Antibody Fv variants against a Comamonas aquatica SPOR domain-containing protein

Target sequence: MPGKFYLNAGVYAQAANVDKAVQQLQGAKLNALRQAVSSSKGDLTRLRIGPFDTRQQAEQAAAKAKQLRIDASVFQHPRG

Starting Fv, with each chain numbered sequentially: VH: EVQLVQSGAEVKKPGESLRISCKGSGYTFTDYLIEWVRQMPGKGLEWMGDIDPSKSRTNYSPSFQGHVTISADKSISTAYLQWSSLKASDTAMYYCARTLANPLSVMDYWGQGTLVTVSS VL: DIVMTQTPLSLPVTPGEPASISCKSSQSLLSDYTDTDVLTWYLQKPGQSPQLLIYWASIRFSGVPDRFSGSGSGTDFTLKISRVEAEDVGVYYCQNDDLDEITFGQGTKLEIK

Computed backbone of the complex, before any changes:
């Protein structure tokens, strides 16, 4: 969603690890988004969290994810 | 509890073959990439390549492509680095390291190193 | 090829004083995949294997003291030690950690004067 805020929660090589992370995020009521990414290391899964209306909401969600040992950084989806 | 234990130091002559090993324990070996890093005497760190043990997929630094072979035996949780014909310039300390599941290529546990000395 | 340039190469420090190490990359380290700066710092203490300090430019690895901090973005990154202790002696390396190729800086030797 253009103009919304999201968390980048990293890129995983192993399906089992992304599934575990998604399960933890869902348990904390955080909306986990998966995206397939091709790379020189093979097919990977990018994990994002969102959308959020404000940067502050995204930062609060990042703190919740960190309590689950999931590091995430806030970014704003380009408006155009 | 996570450990990477490397094979012992080697003294070899030019032209000889060598395979050194890196055994992982305390974690699920196939869930993490293994990186190989060279450190020449008195020098810095150089990335050589990595392996995904679950798929046996390797990725090499252009500097080492064709010079070494990286492999793994997941049944014994072990990664390998090997040379078919050693050169004196291969004298170095060799480290294996495990990456984080995320972010990739960030090395959280390192082996103790294997010193390889190649001399006439 | 991404070139990682560290300064200084040698850093003598009085215990209790701050230290700062610069790492500059020849290309931006902002990842197209994660929108984060994929810059990692390691410490190699004398006679030991490297140990992870900081990843994604500013995130401290578990167990790393809070006197270590990382900052920067794009091509310019800094590792700071707010108060150097004797146990901080060793060689500090920055690393890019993009998904294609990994390169290290030359290292910065931190020593007590």

All structures and binding effects described here came from computational prediction rather than laboratory measurement.

Variant 1. The predicted effect on binding of mutating light-chain tyrosine 55 to methionine and light-chain aspartate 100 to tyrosine was strongly negative. The original tyrosine had lain against target Asp71 and hydrogen-bonded to it, while the aspartate had hydrogen-bonded to target Ser40. The variant could not be placed reliably on the target, and neither mutation could be singled out. The starting design remained the baseline.

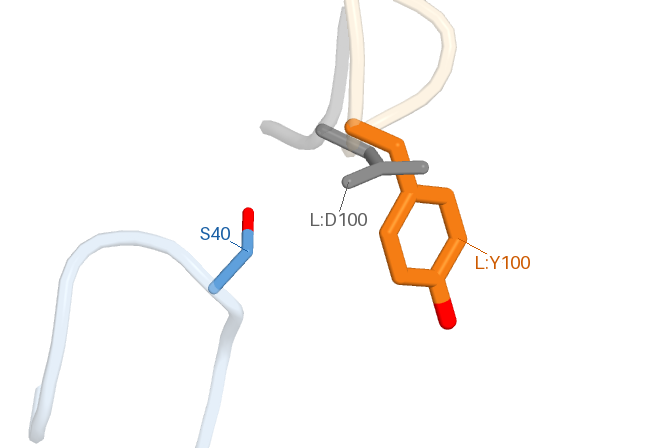
Light-chain aspartate 100 to tyrosine near target Ser40, overlaid on the earlier design's pose, with the old side chain gray, the new one orange and the target blue. Here and below, any dashes link polar atoms that lie close in one sampled model; some don't hold up in repeat predictions, and the text doesn't count them.

Variant 2. Mutating light-chain tyrosine 55 to arginine reduced predicted affinity. Arginine might in principle have paired with target Asp71, but no dependable binding pose emerged. This framework position probably suited tyrosine's combination of a flat ring and a hydroxyl better than a flexible, charged side chain.

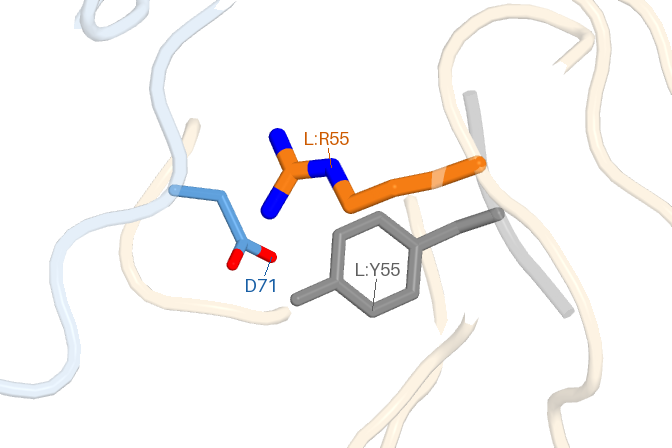
Light-chain tyrosine 55 to arginine, with target Asp71.

Variant 3. Changing heavy-chain asparagine 102 to isoleucine rendered the binder much less sticky toward the target in the model. From CDR-H3, the asparagine had hydrogen-bonded to target Tyr12 and the backbone of Ala9 and Val11, while resting against Gly10 and Tyr12. Isoleucine has no polar side-chain atoms to offer this strand, which may explain why its pose was left uncertain.

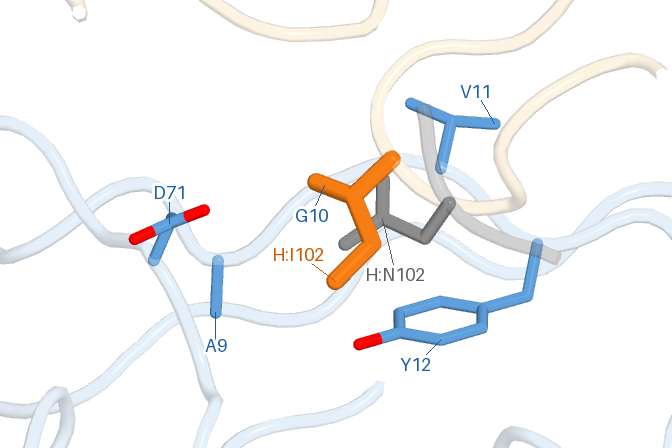
Heavy-chain asparagine 102 to isoleucine, with target Ala9, Gly10, Val11, Tyr12 and Asp71.

Variant 4. Modeling suggested that, upon mutation of heavy-chain alanine 101 to leucine, the binder retained its affinity. Both side chains lay against target Asn17, so the extra bulk found no new partner. Heavy-chain Lys55 gained a hydrogen bond to the backbone of target Ala13, without evident benefit, and the mutation was not kept.

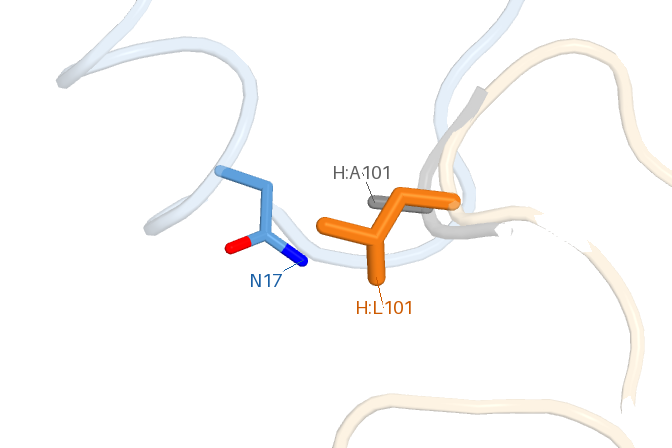
Heavy-chain alanine 101 to leucine, with target Asn17.

Variant 5. Here is what mutating light-chain aspartate 97 to alanine did: it raised predicted affinity. Neither residue made lasting contact with the target from this CDR-L3 position, and heavy-chain Arg57 lost a hydrogen bond to the backbone of target Lys41. The contacts therefore did not explain the gain. This variant became the baseline.

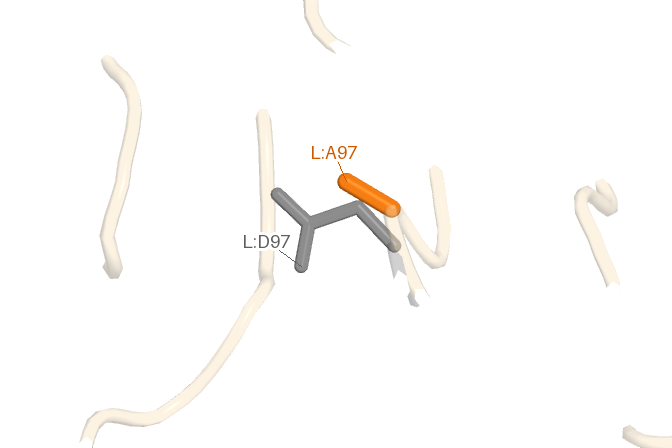
Light-chain aspartate 97 to alanine, with no target residue near enough to draw.

Variant 6. The computed effect on binding of mutating heavy-chain aspartate 31 and light-chain aspartate 35, both to asparagine, was positive. Heavy-chain position 31 kept its backbone hydrogen bond to target Asn17. Light-chain position 35 traded a hydrogen bond to target Asn8 for glancing contact with Asn8, Ser73 and Phe75. Both mutations removed a charge while preserving shape, but the contacts revealed no clear source of improvement. Both entered the baseline.

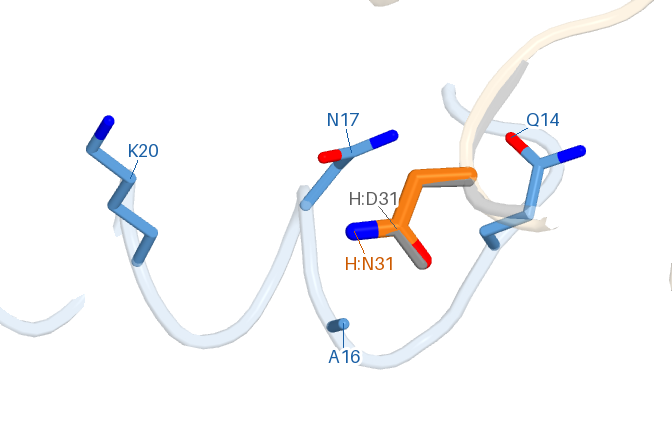
Heavy-chain aspartate 31 to asparagine, with target Gln14, Ala16, Asn17 and Lys20.

Variant 7. Mutating heavy-chain leucine 104 to proline reduced predicted affinity. Leucine had packed against target Ala13 and Leu44, whereas the shorter proline met Val11 and Ala13. Light-chain Leu99 exchanged target Lys41 for Val11 and Leu44, but light-chain Tyr55 and Trp56 lost packing with target Asp71 and Ala72, respectively. In this version of CDR-H3, the rigid proline may have shifted how the light chain sat.

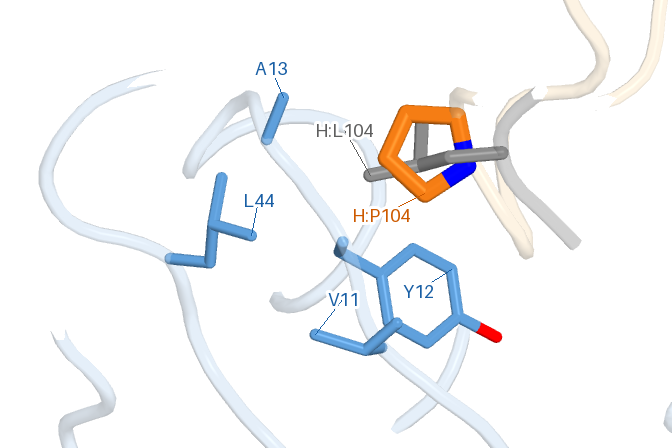
Heavy-chain leucine 104 to proline, with target Val11, Tyr12, Ala13 and Leu44.

Variant 8. Changing heavy-chain leucine 33 to isoleucine and light-chain aspartate 32 to serine made the binder stickier toward the target in the model. The leucine had packed against target Lys41, while isoleucine only brushed Ala13, Gln14 and Lys41. Light-chain position 32 grazed target Arg46 before and after, and light-chain Leu99 lost its packing with target Lys41. These lighter contacts did not account for the gain. Both mutations were carried forward.

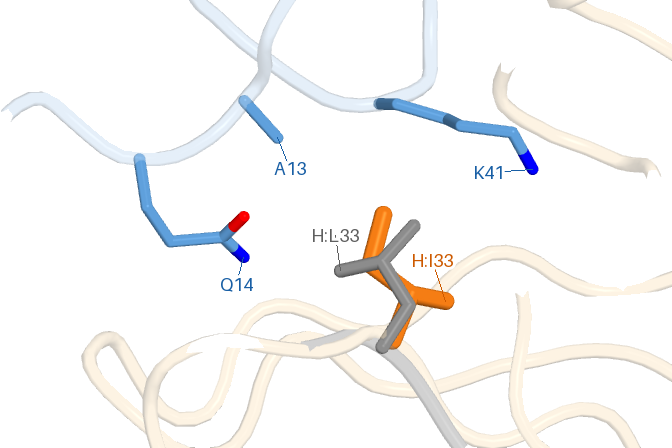
Heavy-chain leucine 33 to isoleucine, with target Ala13, Gln14 and Lys41.

Variant 9. Modeling suggested that, upon mutation of heavy-chain leucine 104 to proline in the updated baseline, the binder lost affinity. Position 104 again exchanged target Leu44 for Val11 while keeping Ala13. Light-chain Leu99 picked up target Val11, and light-chain Trp56 once more lost target Ala72, consistent with a disturbance reaching beyond the mutated loop.

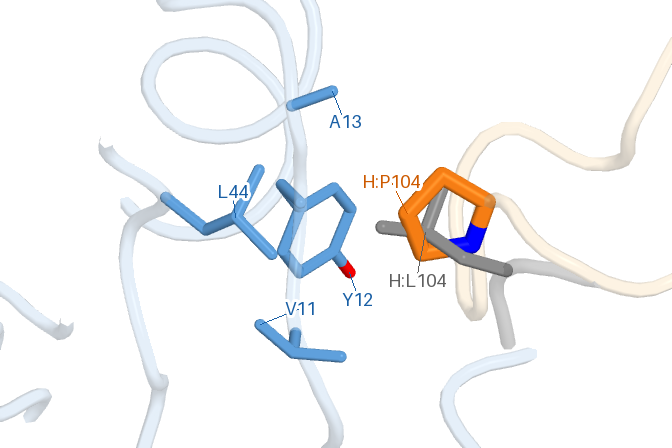
Heavy-chain leucine 104 to proline, with target Val11, Tyr12, Ala13 and Leu44.

Variant 10. Here is what mutating heavy-chain asparagine 31 to glutamine, serine 54 to arginine and leucine 104 to threonine did: it sharply lowered predicted affinity. The original residues had supplied, respectively, a backbone hydrogen bond to target Asn17, slight contact with Gln14, and packing against Ala13 and Leu44. No trustworthy pose was obtained, and the loss could not be assigned to one mutation.

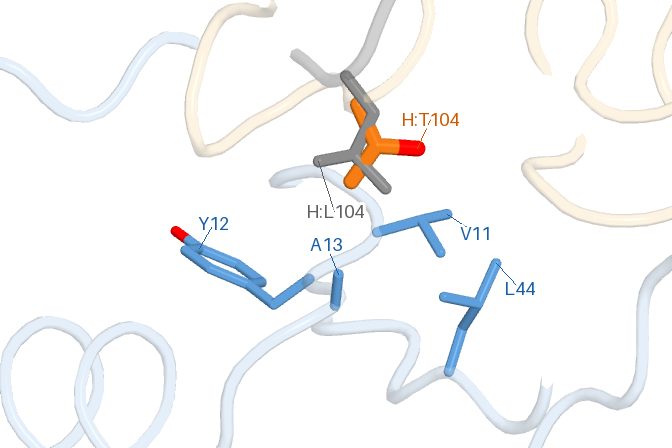
Heavy-chain leucine 104 to threonine, with target Val11, Tyr12, Ala13 and Leu44.

Variant 11. The predicted effect on binding of mutating heavy-chain serine 54 to glycine was neutral. This CDR-H2 serine had hydrogen-bonded to target Gln14 in the starting design but only skimmed it in the baseline. Glycine made no consistent contact, so the side chain appeared dispensable. The baseline was unchanged.

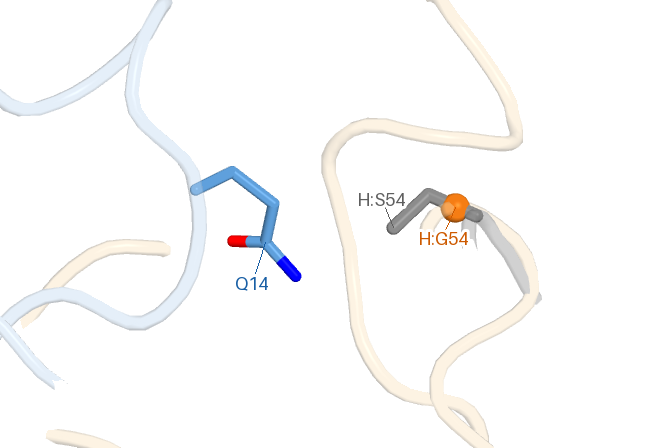
Heavy-chain serine 54 to glycine, with target Gln14.

Variant 12. Mutating heavy-chain proline 103 to alanine boosted predicted affinity. Proline had made no stable contact and alanine only grazed target Val11, but their neighbors rearranged. Heavy-chain Asn102 gave up its Gly10 packing and its earlier hydrogen bonds to target Val11 and Tyr12, forming a backbone-to-backbone bond with Val11 instead. Heavy-chain Ala101 gained packing with target Tyr12, and heavy-chain Leu104 with target Lys41. Removing the proline ring plausibly let CDR-H3 settle against the target strand. This became the baseline.

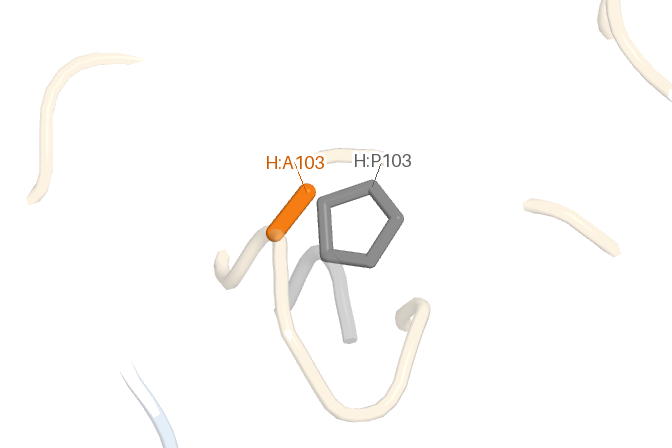
Heavy-chain proline 103 to alanine, with no target residue near enough to draw.

Variant 13. Changing heavy-chain methionine 107 to phenylalanine left the binder about as sticky toward the target in the model. Neither residue engaged the target from the base of CDR-H3, so one hydrophobic side chain apparently stood in for the other. Methionine was retained.

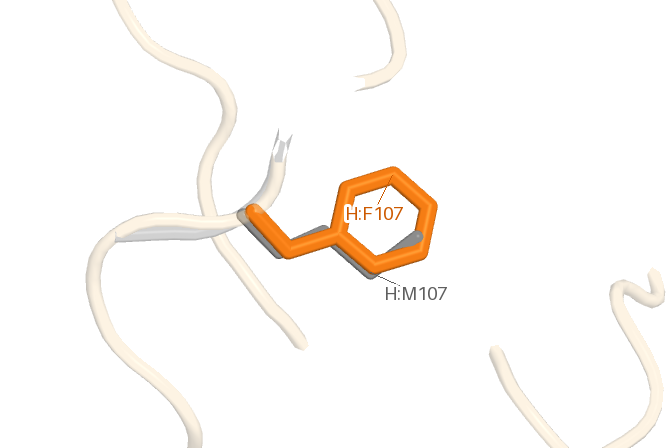
Heavy-chain methionine 107 to phenylalanine, with no target residue near enough to draw.

Variant 14. Modeling suggested that, upon mutation of heavy-chain tyrosine 32 to histidine and serine 54 to glycine, the binder kept its affinity. Both positions lost their marginal contact with target Gln14. New hydrogen bonds joined heavy-chain Thr30, Asn31 and Lys55 to target Gln14, Asn17 and Asp43, respectively, but brought no net advantage. Neither mutation was adopted.

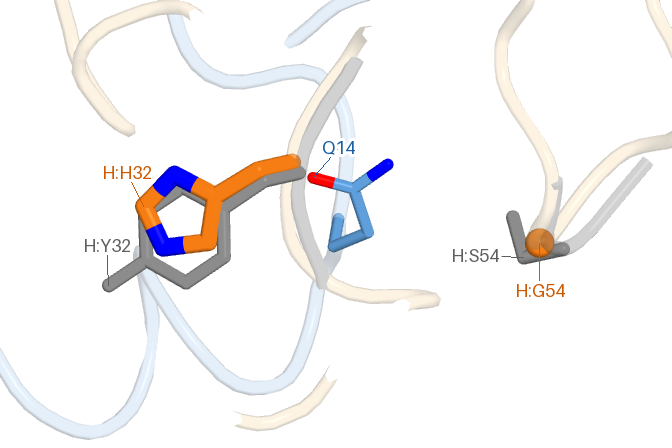
Heavy-chain serine 54 to glycine and tyrosine 32 to histidine, with target Gln14.

Variant 15. Here is what mutating light-chain threonine 36 to alanine and tryptophan 56 to phenylalanine did: it greatly lowered predicted affinity. Alanine lost the threonine's hydrogen bond to target Asn8. The CDR-L2 tryptophan had covered target Asn8, Ala9, Gly10, Asp71 and Ala72, whereas phenylalanine reached only Gly10. Heavy-chain Leu104 also lost target Ala13 and Lys41, and scattered new contacts did not compensate. The smaller ring was a plausible cause, though the two mutations were not separated.

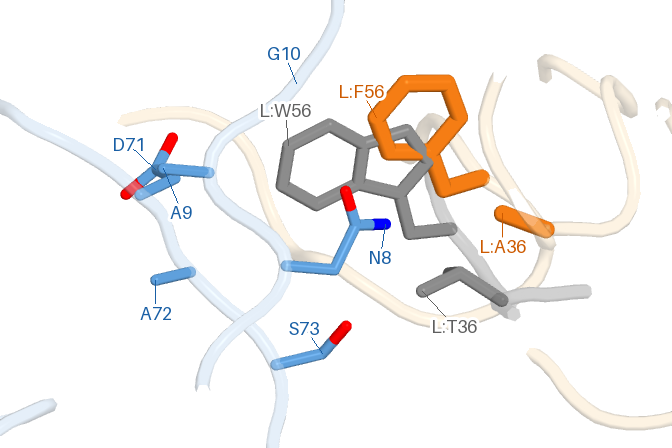
Light-chain tryptophan 56 to phenylalanine and threonine 36 to alanine, with target Asn8, Ala9, Gly10, Asp71, Ala72 and Ser73.

Variant 16. The computed effect on binding of mutating heavy-chain leucine 104 to isoleucine was neutral. Isoleucine kept target Ala13, Lys41 and Leu44 and added Val11 and Tyr12, but heavy-chain Asn102 lost its hydrogen bond to the backbone of target Ala9. The wider packing may have been offset by that loss. Leucine stayed in the baseline.

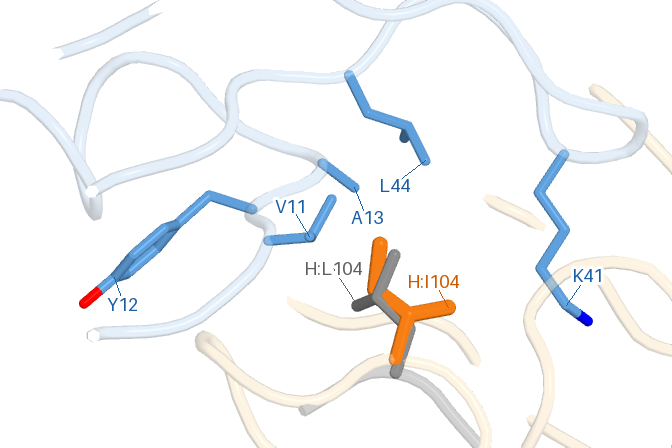
Heavy-chain leucine 104 to isoleucine, with target Val11, Tyr12, Ala13, Lys41 and Leu44.

Variant 17. Mutating heavy-chain asparagine 31 to leucine, serine 54 to glycine and leucine 104 to proline boosted predicted affinity. The new leucine kept the backbone hydrogen bond to target Asn17 and packed against Gln14 and Ala16. Glycine brushed target Gln14, and proline retained packing only with Lys41. Heavy-chain Thr30, Ile33 and Lys55 gained contacts with target Gln14, Lys41 and Asp43, respectively, while heavy-chain Asn102 lost its bond to target Ala9. The new leucine may have outweighed proline's earlier cost, or proline may have fitted better once heavy-chain position 103 was alanine. No variant distinguished these possibilities, and all three mutations joined the baseline.

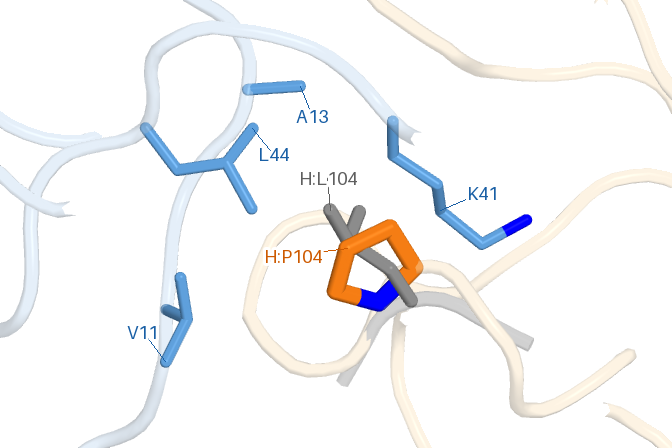
Heavy-chain leucine 104 to proline, with target Val11, Ala13, Lys41 and Leu44.

Variant 18. Changing light-chain tryptophan 56 to histidine made the binder far less sticky toward the target in the model. Histidine maintained none of the packing across target Asn8 to Gly10, Asp71 and Ala72, and light-chain Leu99 lost target Leu44. Heavy-chain Asn102 regained its bond to target Ala9, to little avail. As with phenylalanine, the ring was probably too small to span the two target segments.

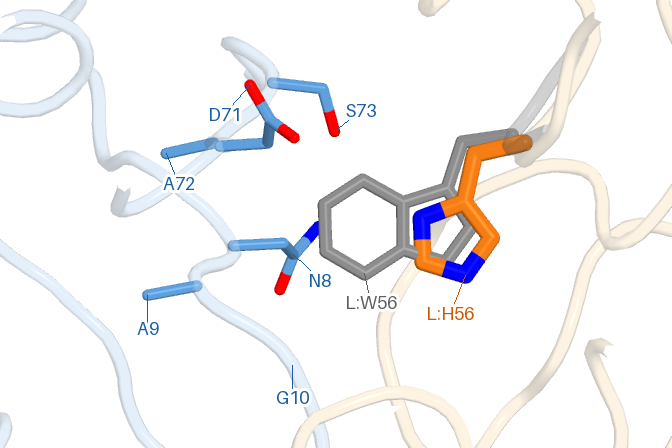
Light-chain tryptophan 56 to histidine, with target Asn8, Ala9, Gly10, Asp71, Ala72 and Ser73.

Variant 17 was the best design overall, with a confidently modeled interface and far better predicted binding than the starting Fv. It carried heavy-chain Leu31, Ile33, Gly54, Ala103 and Pro104, and light-chain Ser32, Asn35 and Ala97.

Final sequence: VH: EVQLVQSGAEVKKPGESLRISCKGSGYTFTLYIIEWVRQMPGKGLEWMGDIDPGKSRTNYSPSFQGHVTISADKSISTAYLQWSSLKASDTAMYYCARTLANAPSVMDYWGQGTLVTVSS VL: DIVMTQTPLSLPVTPGEPASISCKSSQSLLSSYTNTDVLTWYLQKPGQSPQLLIYWASIRFSGVPDRFSGSGSGTDFTLKISRVEAEDVGVYYCQNADLDEITFGQGTKLEIK

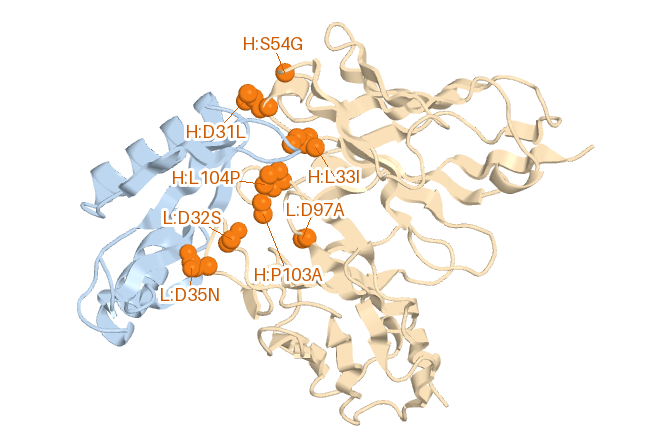
The final complex, with the target pale blue, the binder pale orange and side chains that differ from the start shown as orange spheres.

The predictions favored a broad aromatic side chain, light-chain Trp56, over target Gly10 and its neighbors, with light-chain Tyr55 packing and hydrogen-bonding at target Asp71. Along target Val11 and Tyr12, they favored a small polar residue, heavy-chain Asn102, followed by alanine rather than proline. In the final model, heavy-chain Glu35 and Asp50 formed salt bridges with target Lys41, light-chain Asp100 hydrogen-bonded to target Ser40, and light-chain Tyr33 and Leu99 covered target Val37, Ser39 and Leu44, although none of these was varied alone.

Heavy-chain position 31 accepted leucine against target Gln14 and Ala16, position 54 needed no side chain, and position 104 accommodated leucine, isoleucine or, in one combination only, proline. The predictions argued against smaller rings at light-chain 56, arginine at light-chain 55, isoleucine at heavy-chain 102, and judging a mutation by its direct contacts alone.